# A helical minibinder on a *Dermatophilus congolensis* nucleotidyltransferase domain

The surface this binder covers lies mostly near the C-terminus of the target, a polymerase beta nucleotidyltransferase domain-containing protein from *Dermatophilus congolensis*. It comprises a helix, the loop that follows and a short final helix, with an earlier loop at one edge. All structures and binding outcomes here are computer predictions, not measurements.

Target: MATVTQTMHQLQNPQLTSTLRDLCVEHEIALLMLHGTCVTSTTDAPRLDLAYLPAHSNIDHLRVVTAFLAILPTERLDIIALNWDDPIAAHTAFENGRPLYENEPNLFTTLRHQAAIDYAHSHWLHDFTLPTRTPYWEA

Starting binder: SDREEARRDLIEAKQRLKMARRILRRYESSPNANSPRIKKYIARAKEVIEILEAYIKKIEKFLA

Structure prediction before any mutation:
């Protein structure tokens, strides 16, 4: 059983990256990325955090998780489907993300930018208020 | 003065209205416009636009 650090190193191995690509194609995954502390830390992380974006809404999450667990050499694995209904979580994942597979060029960068815009817009709309002072037109 | 404050408020309110309209256009033209998340943004943007339009009308009436 490989450590998280050993698994991170193995992700540079062309045989593993080819297998991951084949699984992403088979399961119609548009984006596979690392995120969380395994990306931001230079030492042993507690988990290998994977996130994926399906190309279509009808993906079977259990099948995806099972497929990746079968080929990755660590048991300390957490795999999530990206959730666009939670703009804070999406923004956080993309800001600390590293792409492993993209079904088209620059998809990670495009989606990271869109997540940042959605985060900013959601806050702007949600926080909108008028001034609370007594209006001058009521005097 | 109340008139100077109203003029500053009008400028700011018009800028905020422009931003709310930009946000609405972004999400209405999105290929994902039917998703529940995008629908919530559209509804909130429309609400904000209505509030700002009513607010601006009151300021303009005061300055008239």
């Amino acid at each position: 059983m490989a450590t998280v650090t050993q698994t991170m190193h193995q992700l540079q191995n062309p045989q593993l990256t080819s297998t991951l690509r084949d699984l992403c194609v088979e399961h119609e995954i548009a984006l596979l990325m690392l995120h969380g502390t395994c990306v931001t830390s230079t030492t042993d992380a507690p988990r290998l955090d994977l996130a994926y974006l399906p190309a279509h809404s009808n993906i079977d999450h259990l099948r995806v998780v099972t497929a990746f667990l079968a080929i990755l050499p660590t048991e300390r694995l957490d795999i999530i489907a990206l959730n666009w209904d939670d703009p804070i979580a999406a923004h956080t994942a993309f800001e600390n993300g590293r792409p492993l597979y993209e079904n088209e060029p620059n998809l990670f960068t495009t989606l990271r930018h869109q997540a940042a815009i959605d985060y900013a817009h959601s806050h702007w709309l949600h926080d909108f208020t008028l001034p609370t002072r007594t209006p001058y037109w009521e005097a | 003065s109340d008139r100077e404050e109203a003029r500053r408020d009008l400028i700011e309110a018009k800028q905020r209205l422009k931003m709310a309209r930009r946000i609405l256009r972004r999400y209405e033209s999105s290929p994902n416009a039917n998703s529940p998340r995008i629908k919530k943004y559209i509804a909130r943007a429309k609400e904000v636009i209505e509030i700002l339009e009513a607010y601006i009308k009151k300021i303009e009436k005061f300055l008239a």

The binder has two helices and 64 residues, so every higher residue number belongs to the target. Helix 1 runs from target Y136 past W124 to D118, and helix 2 returns from D85 over L125 and F128 to W137. Each variant is made from, and compared with, the best design so far, called the reference.

## E5T/R44M/A45G/L52T

Computationally, this variant binds far less well than the starting design, which remains the reference. No reliable pose emerges. Binder R44 can no longer hydrogen-bond to the target backbone at L125 and F128, and glycine may loosen helix 2. The changes also touch E5's salt bridge to target R133 and L52's packing on F128, so blame cannot be assigned.

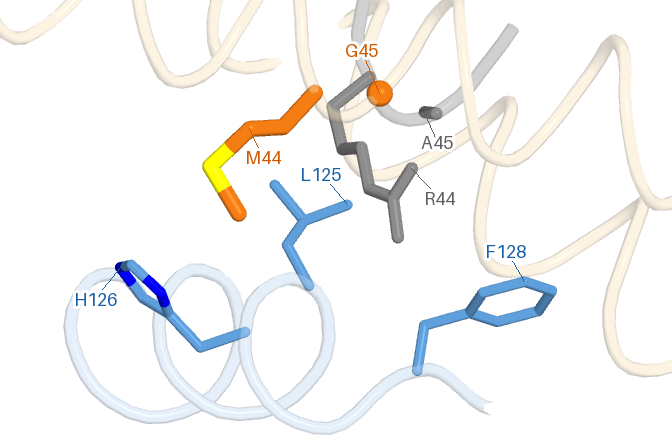
R44M and A45G near target L125, H126 and F128, with old side chains gray, new ones orange and target residues blue. These views use one predicted model apiece and draw its polar contacts as dashes; the description keeps to bonds found in a majority of the models.

## R16Q/M19H/R37F/A45S

These changes are predicted to benefit binding, and the variant becomes the reference. In helix 1, Q16 and H19 still lie against target W124, though Q16 lacks arginine's contacts with F128 and the T129 backbone. In helix 2, F37 takes over the packing on D85, and S45 only grazes L125. The contacts do not explain the gain.

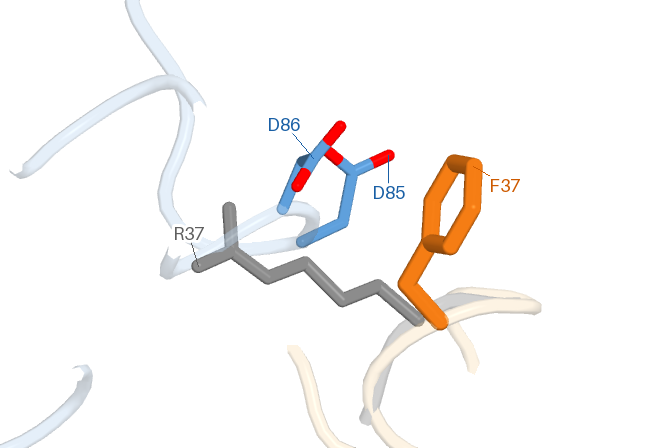
R37F beside target D85 and D86, with the old binder superposed on the new pose.

## E5L/A6G/Y27D/Y41R

This set is expected to leave the complex about as strong, and the reference stays. D27 gives up tyrosine's hydrogen bonds to target D118 and H121, L5 loses the R133 salt bridge, and G6 hardly reaches Y136. R41, however, pairs with D118 and hydrogen-bonds to S122, which may offset those losses.

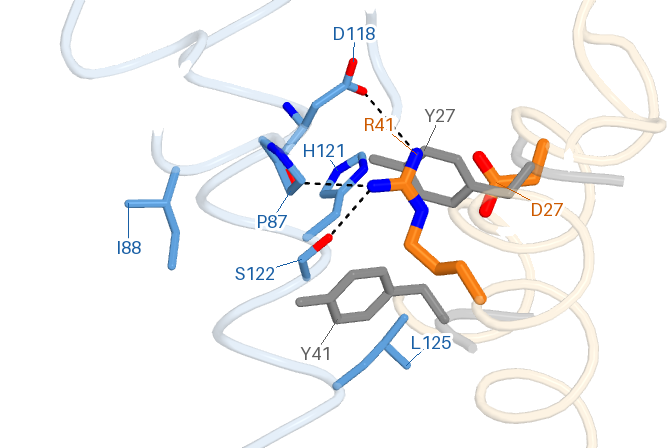
Y41R and Y27D among target residues including D118, H121 and S122.

## Q16F/Y27F/N32D/F62L

In the model, this variant binds much more weakly, with no dependable pose, and is dropped. F16 puts a large ring beside target W124, F27 lacks the hydroxyl for bonding to D118 and H121, and L62 removes a ring from Y136 and W137. D32 adds negative charge near W84. Any of these could contribute.

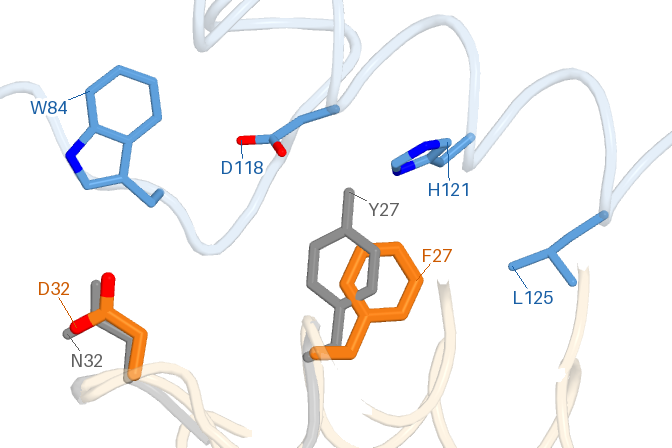
Y27F and N32D near target W84, D118 and H121, superposed on the earlier pose.

## D2F/Y41Q/S45W

Applied to the reference, these changes are predicted to be severely detrimental and are discarded. The model cannot place the binder with confidence. Position 45 sits by target L125, where tryptophan plausibly has no room. The variant also replaces Y41, which rests on P87 and S122, and D2, which rests on Y136.

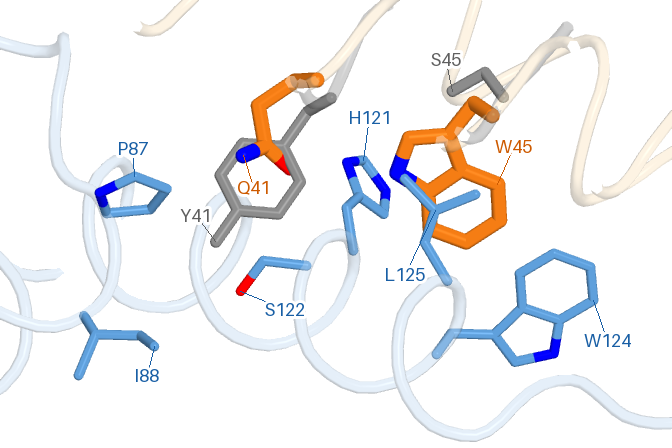
Y41Q and S45W near target P87, S122 and L125, superposed on the earlier pose.

## Q16V/A20Y/R26I/K58G

These changes are expected to weaken the complex, so the reference holds. The binder shifts: positions 16 and 20 leave target W124, with V16 now on H121 and Y20 on I117 and D118. I26 trades the D118 salt bridge for contact with T110, and G58 nearly loses W137. Tyrosine may be too large for the space A20 occupies.

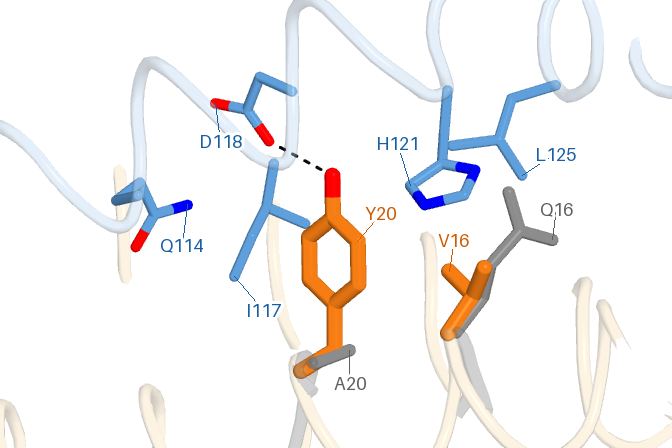
A20Y and Q16V near target I117, D118 and H121, with the old binder superposed on the new pose.

## Y27D/S35G/F37Y/Y55F

Computed binding falls below the reference, and the variant is set aside. D27 again lets go of target D118 and H121, this time without R41 to compensate, which may explain the drop. F55 keeps its packing on L130, P131 and W137, G35 remains marginal, and Y37 packs on D85 and D86 while bonding to D85 through its backbone.

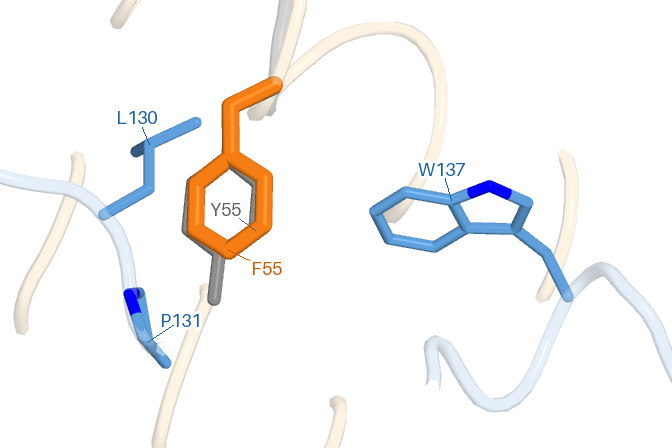
Y55F against target L130, P131 and W137.

## Y27R/S45F/K58R/I59Y

This combination is predicted to harm binding badly, yields no trustworthy pose and is not kept. Another large ring at position 45 suggests crowding against target L125. But Y27's contacts with D118 and H121 are also at stake, and R58 and Y59 add bulk near W137.

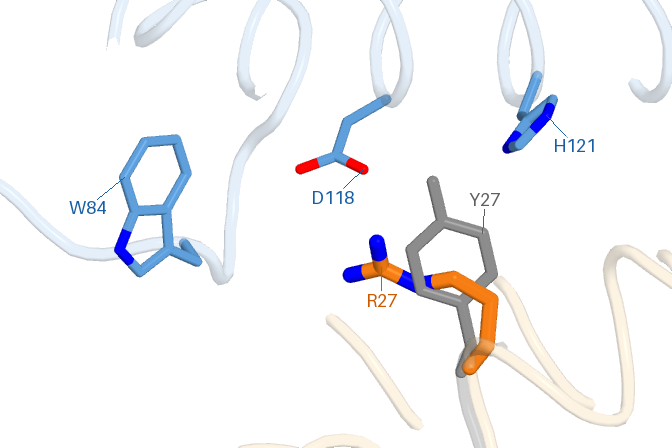
Y27R near target W84, D118 and H121, superposed on the earlier pose.

## D9Q/N32F/F37K/Y55R

Expect a weaker complex from this set, which leaves the reference in place. Q9 loses the salt bridge to target R133 and the hydrogen bond to Y136. R55 keeps P131 but not L130 or W137, suggesting that this nonpolar patch prefers a ring. F32 gains packing on W84 and D85, and K37 a salt bridge to D86, apparently too little to compensate.

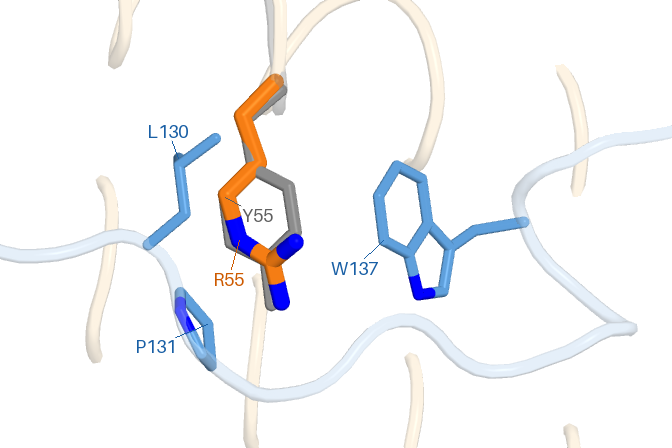
Y55R beside target L130, P131 and W137.

## Q16F/I23H/K58V/F62V

Computationally, this variant binds far worse, lacks a credible pose and is dropped. I23 nestles among target H121, W124 and L125, where a polar histidine may fit poorly. Q16F recurs, again alongside loss of the ring at 62, so their effects cannot be separated. V58 also shortens a side chain that lies on W137.

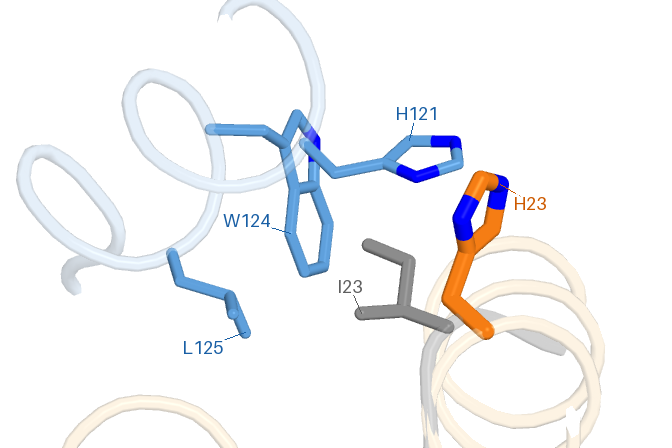
I23H among target H121, W124 and L125, superposed on the earlier pose.

## A20L/F37N/R44I

These changes are predicted to be highly detrimental and are discarded. With no settled pose, I can only infer causes. Leucine at 20 may crowd target W124, isoleucine cannot make R44's hydrogen bonds to the target backbone, and N37 offers D85 less packing surface.

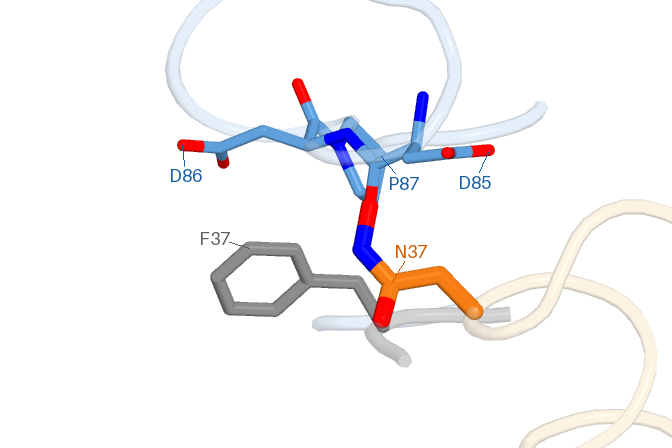
F37N beside target D85, D86 and P87.

## E5Q/L52V/Y55F

The complex is expected to be about as strong with these changes, and the reference stays. V52 still packs on target F128, and F55 on L130, P131 and W137, so the hydroxyl at 55 looks dispensable. Q5 loses the R133 salt bridge, and R44 its bond to the F128 backbone, at no evident net cost.

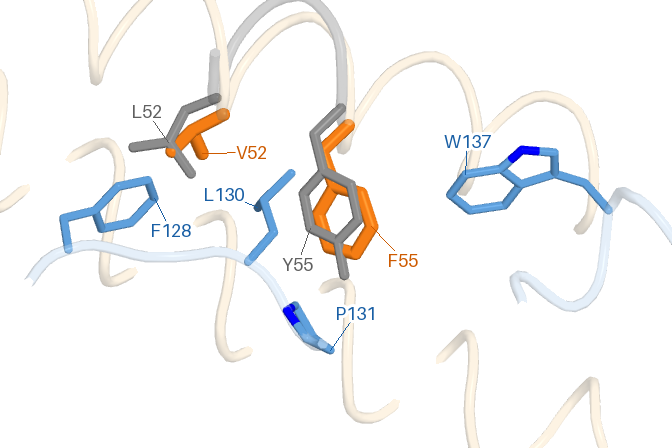
Y55F and L52V against target F128, L130, P131 and W137.

## N32R/Y41E/F62Y

In the model, this variant binds better and becomes the reference. R32 reaches from the binder's loop to pack on target W84 and pair with acidic D118. E41 hydrogen-bonds to S122 and H126, and Y62 keeps a ring on Y136 and W137. Y27 loses its bonds to D118 and H121, while R26 picks up H121. The new polar contacts may account for the gain, though no change is tested alone.

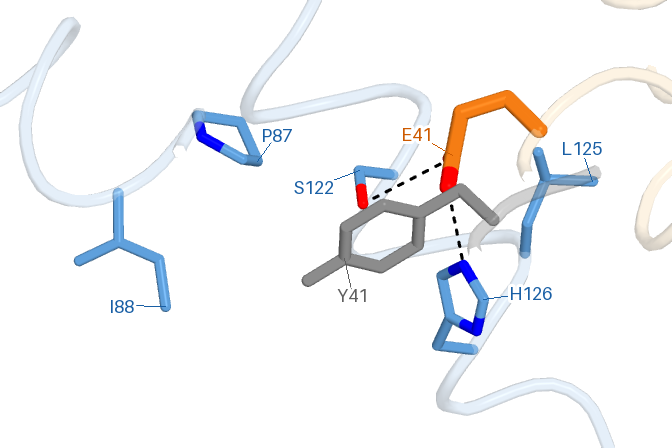
Y41E near target S122, L125 and H126.

## E5Y/R26Q/V48W/Y55W

This set is predicted to impair binding severely and is not kept. No convincing pose is found. Tryptophan may overfill the space at 48, against target W124 and F128, or at 55, against L130, P131 and W137. Neither Q26 nor Y5 can keep its predecessor's salt bridge, to D118 and R133 respectively.

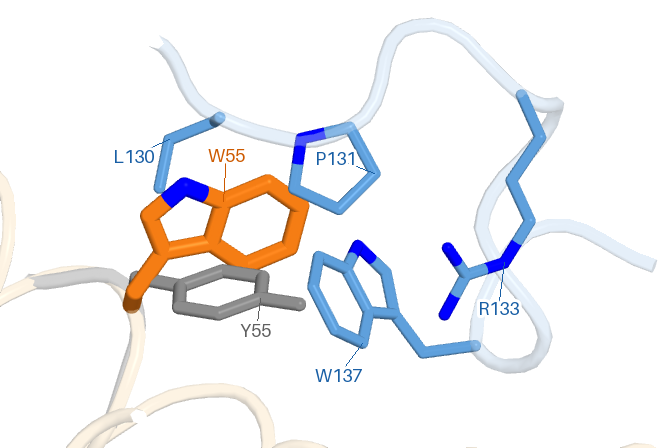
Y55W near target L130, P131 and W137, superposed on the earlier pose.

## A6P/D9E/R26S

These changes are expected to weaken the complex, so the reference holds. S26 is short and uncharged, and loses target I117 and the D118 salt bridge. E9 keeps aspartate's charge but moves from R133 and Y136 to W137. P6 packs on Y136 and W137, although proline may distort helix 1.

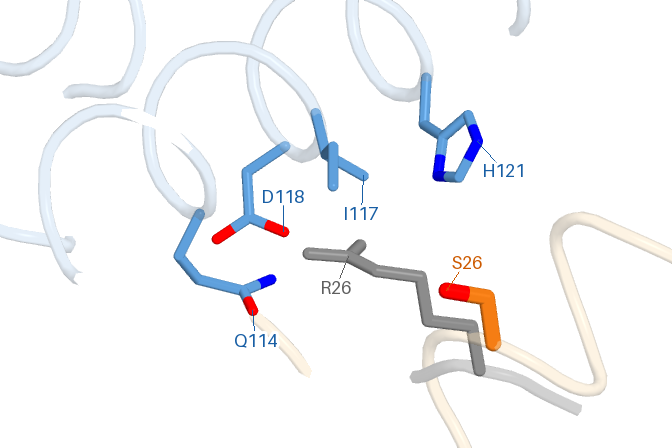
R26S near target I117, D118 and H121.

## P36K/E41M/I59V

Computed binding improves, making this variant the reference. M41 exchanges glutamate's hydrogen bonds for packing on target H121, S122 and L125, which plausibly suits a flexible, nonpolar side chain. V59 contacts W137 instead of Y136, and K36 only brushes D85. Binder D9 and E12 settle on P131, while the R133 salt bridges disappear. The credit may be shared.

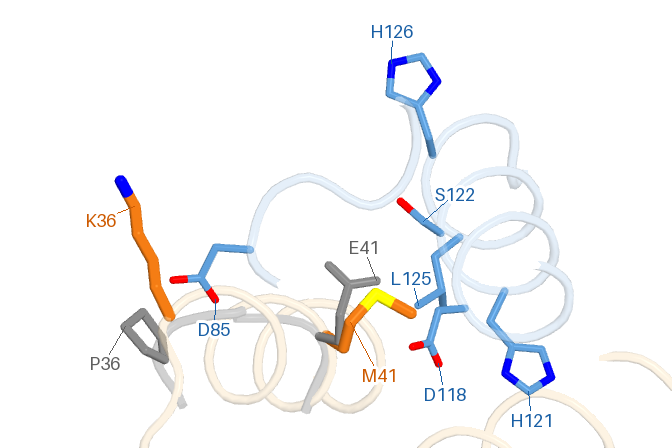
E41M and P36K with target residues including D85, H121, S122 and L125.

## I51E/Y55F/Y62F

Applied to the reference, these changes are predicted to be neutral and are not adopted. F55 and F62 keep the tyrosines' packing around target W137, suggesting that the rings matter more than the hydroxyls. E51 loses F128 but still touches L130.

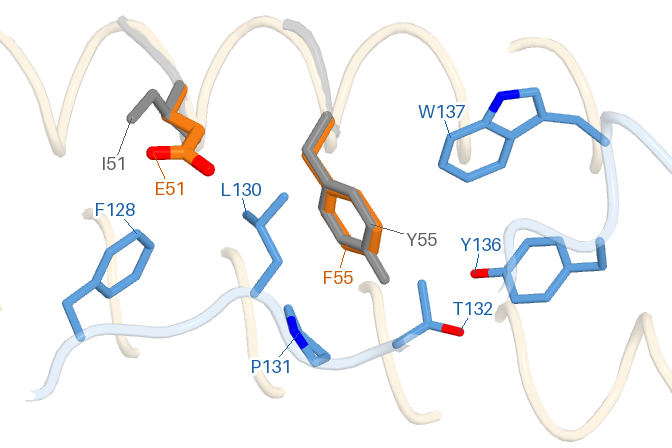
Y55F and I51E near target F128, L130, P131 and W137.

## H19F/V48I/I51D

This set is expected to leave binding essentially unchanged, and the reference stays. F19 still covers target W124, and I48 keeps W124, L125 and F128. D51 scarcely meets L130, so position 51 seems to contribute little. The R133 salt bridges return as binder D9 and E12 leave P131.

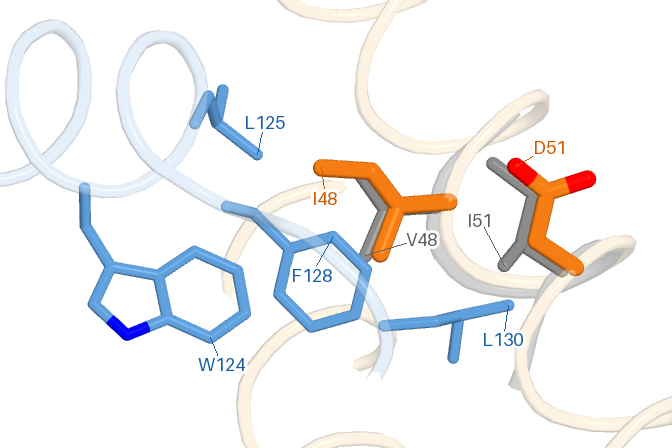
V48I and I51D near target W124, L125, F128 and L130.

## What this target wants

The best design overall carries R16Q/M19H/N32R/P36K/R37F/Y41M/A45S/I59V/F62Y. It is predicted to bind far better than the start, with a confidently modelled interface.

Final binder: SDREEARRDLIEAKQQLKHARRILRRYESSPRANSKFIKKMIARSKEVIEILEAYIKKVEKYLA

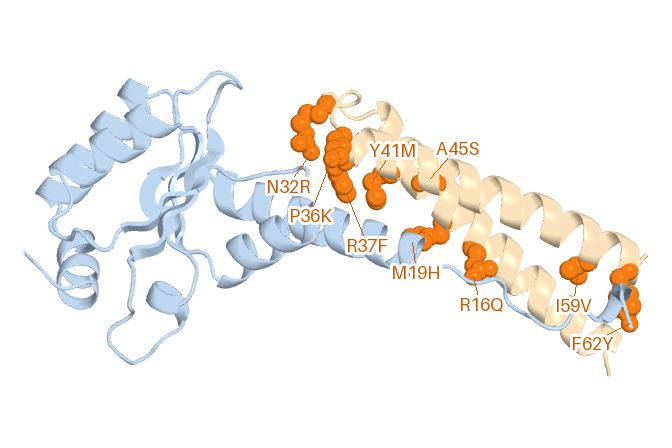
The final complex, with the target pale blue, the binder pale orange and side chains that differ from the start as orange spheres.

Since changes always come in groups, these preferences are inferences. The predictions favor a snug, mostly nonpolar center over target H121, W124, L125 and F128, formed by binder I23, M41, valine or isoleucine at 48, and leucine or valine at 52, with small residues at 20 and 45. They favor phenylalanine or tyrosine at 55 and 62, around target W137, and phenylalanine at 37, on D85.

Among polar contacts, they favor R26 paired with target D118, R44 bonded to the L125 backbone, and D9 bonded to Y136. Y27 bonds to D118 and H121 in the final model and seems worth keeping unless another residue takes over, whereas R32's salt bridge does not persist. Position 51 and the R133 salt bridges appear negotiable.

The predictions argue against bulk at 20 and 45, phenylalanine at 16, tryptophan at 48 or 55, losing the rings at 55 and 62, and replacing R26 or R44.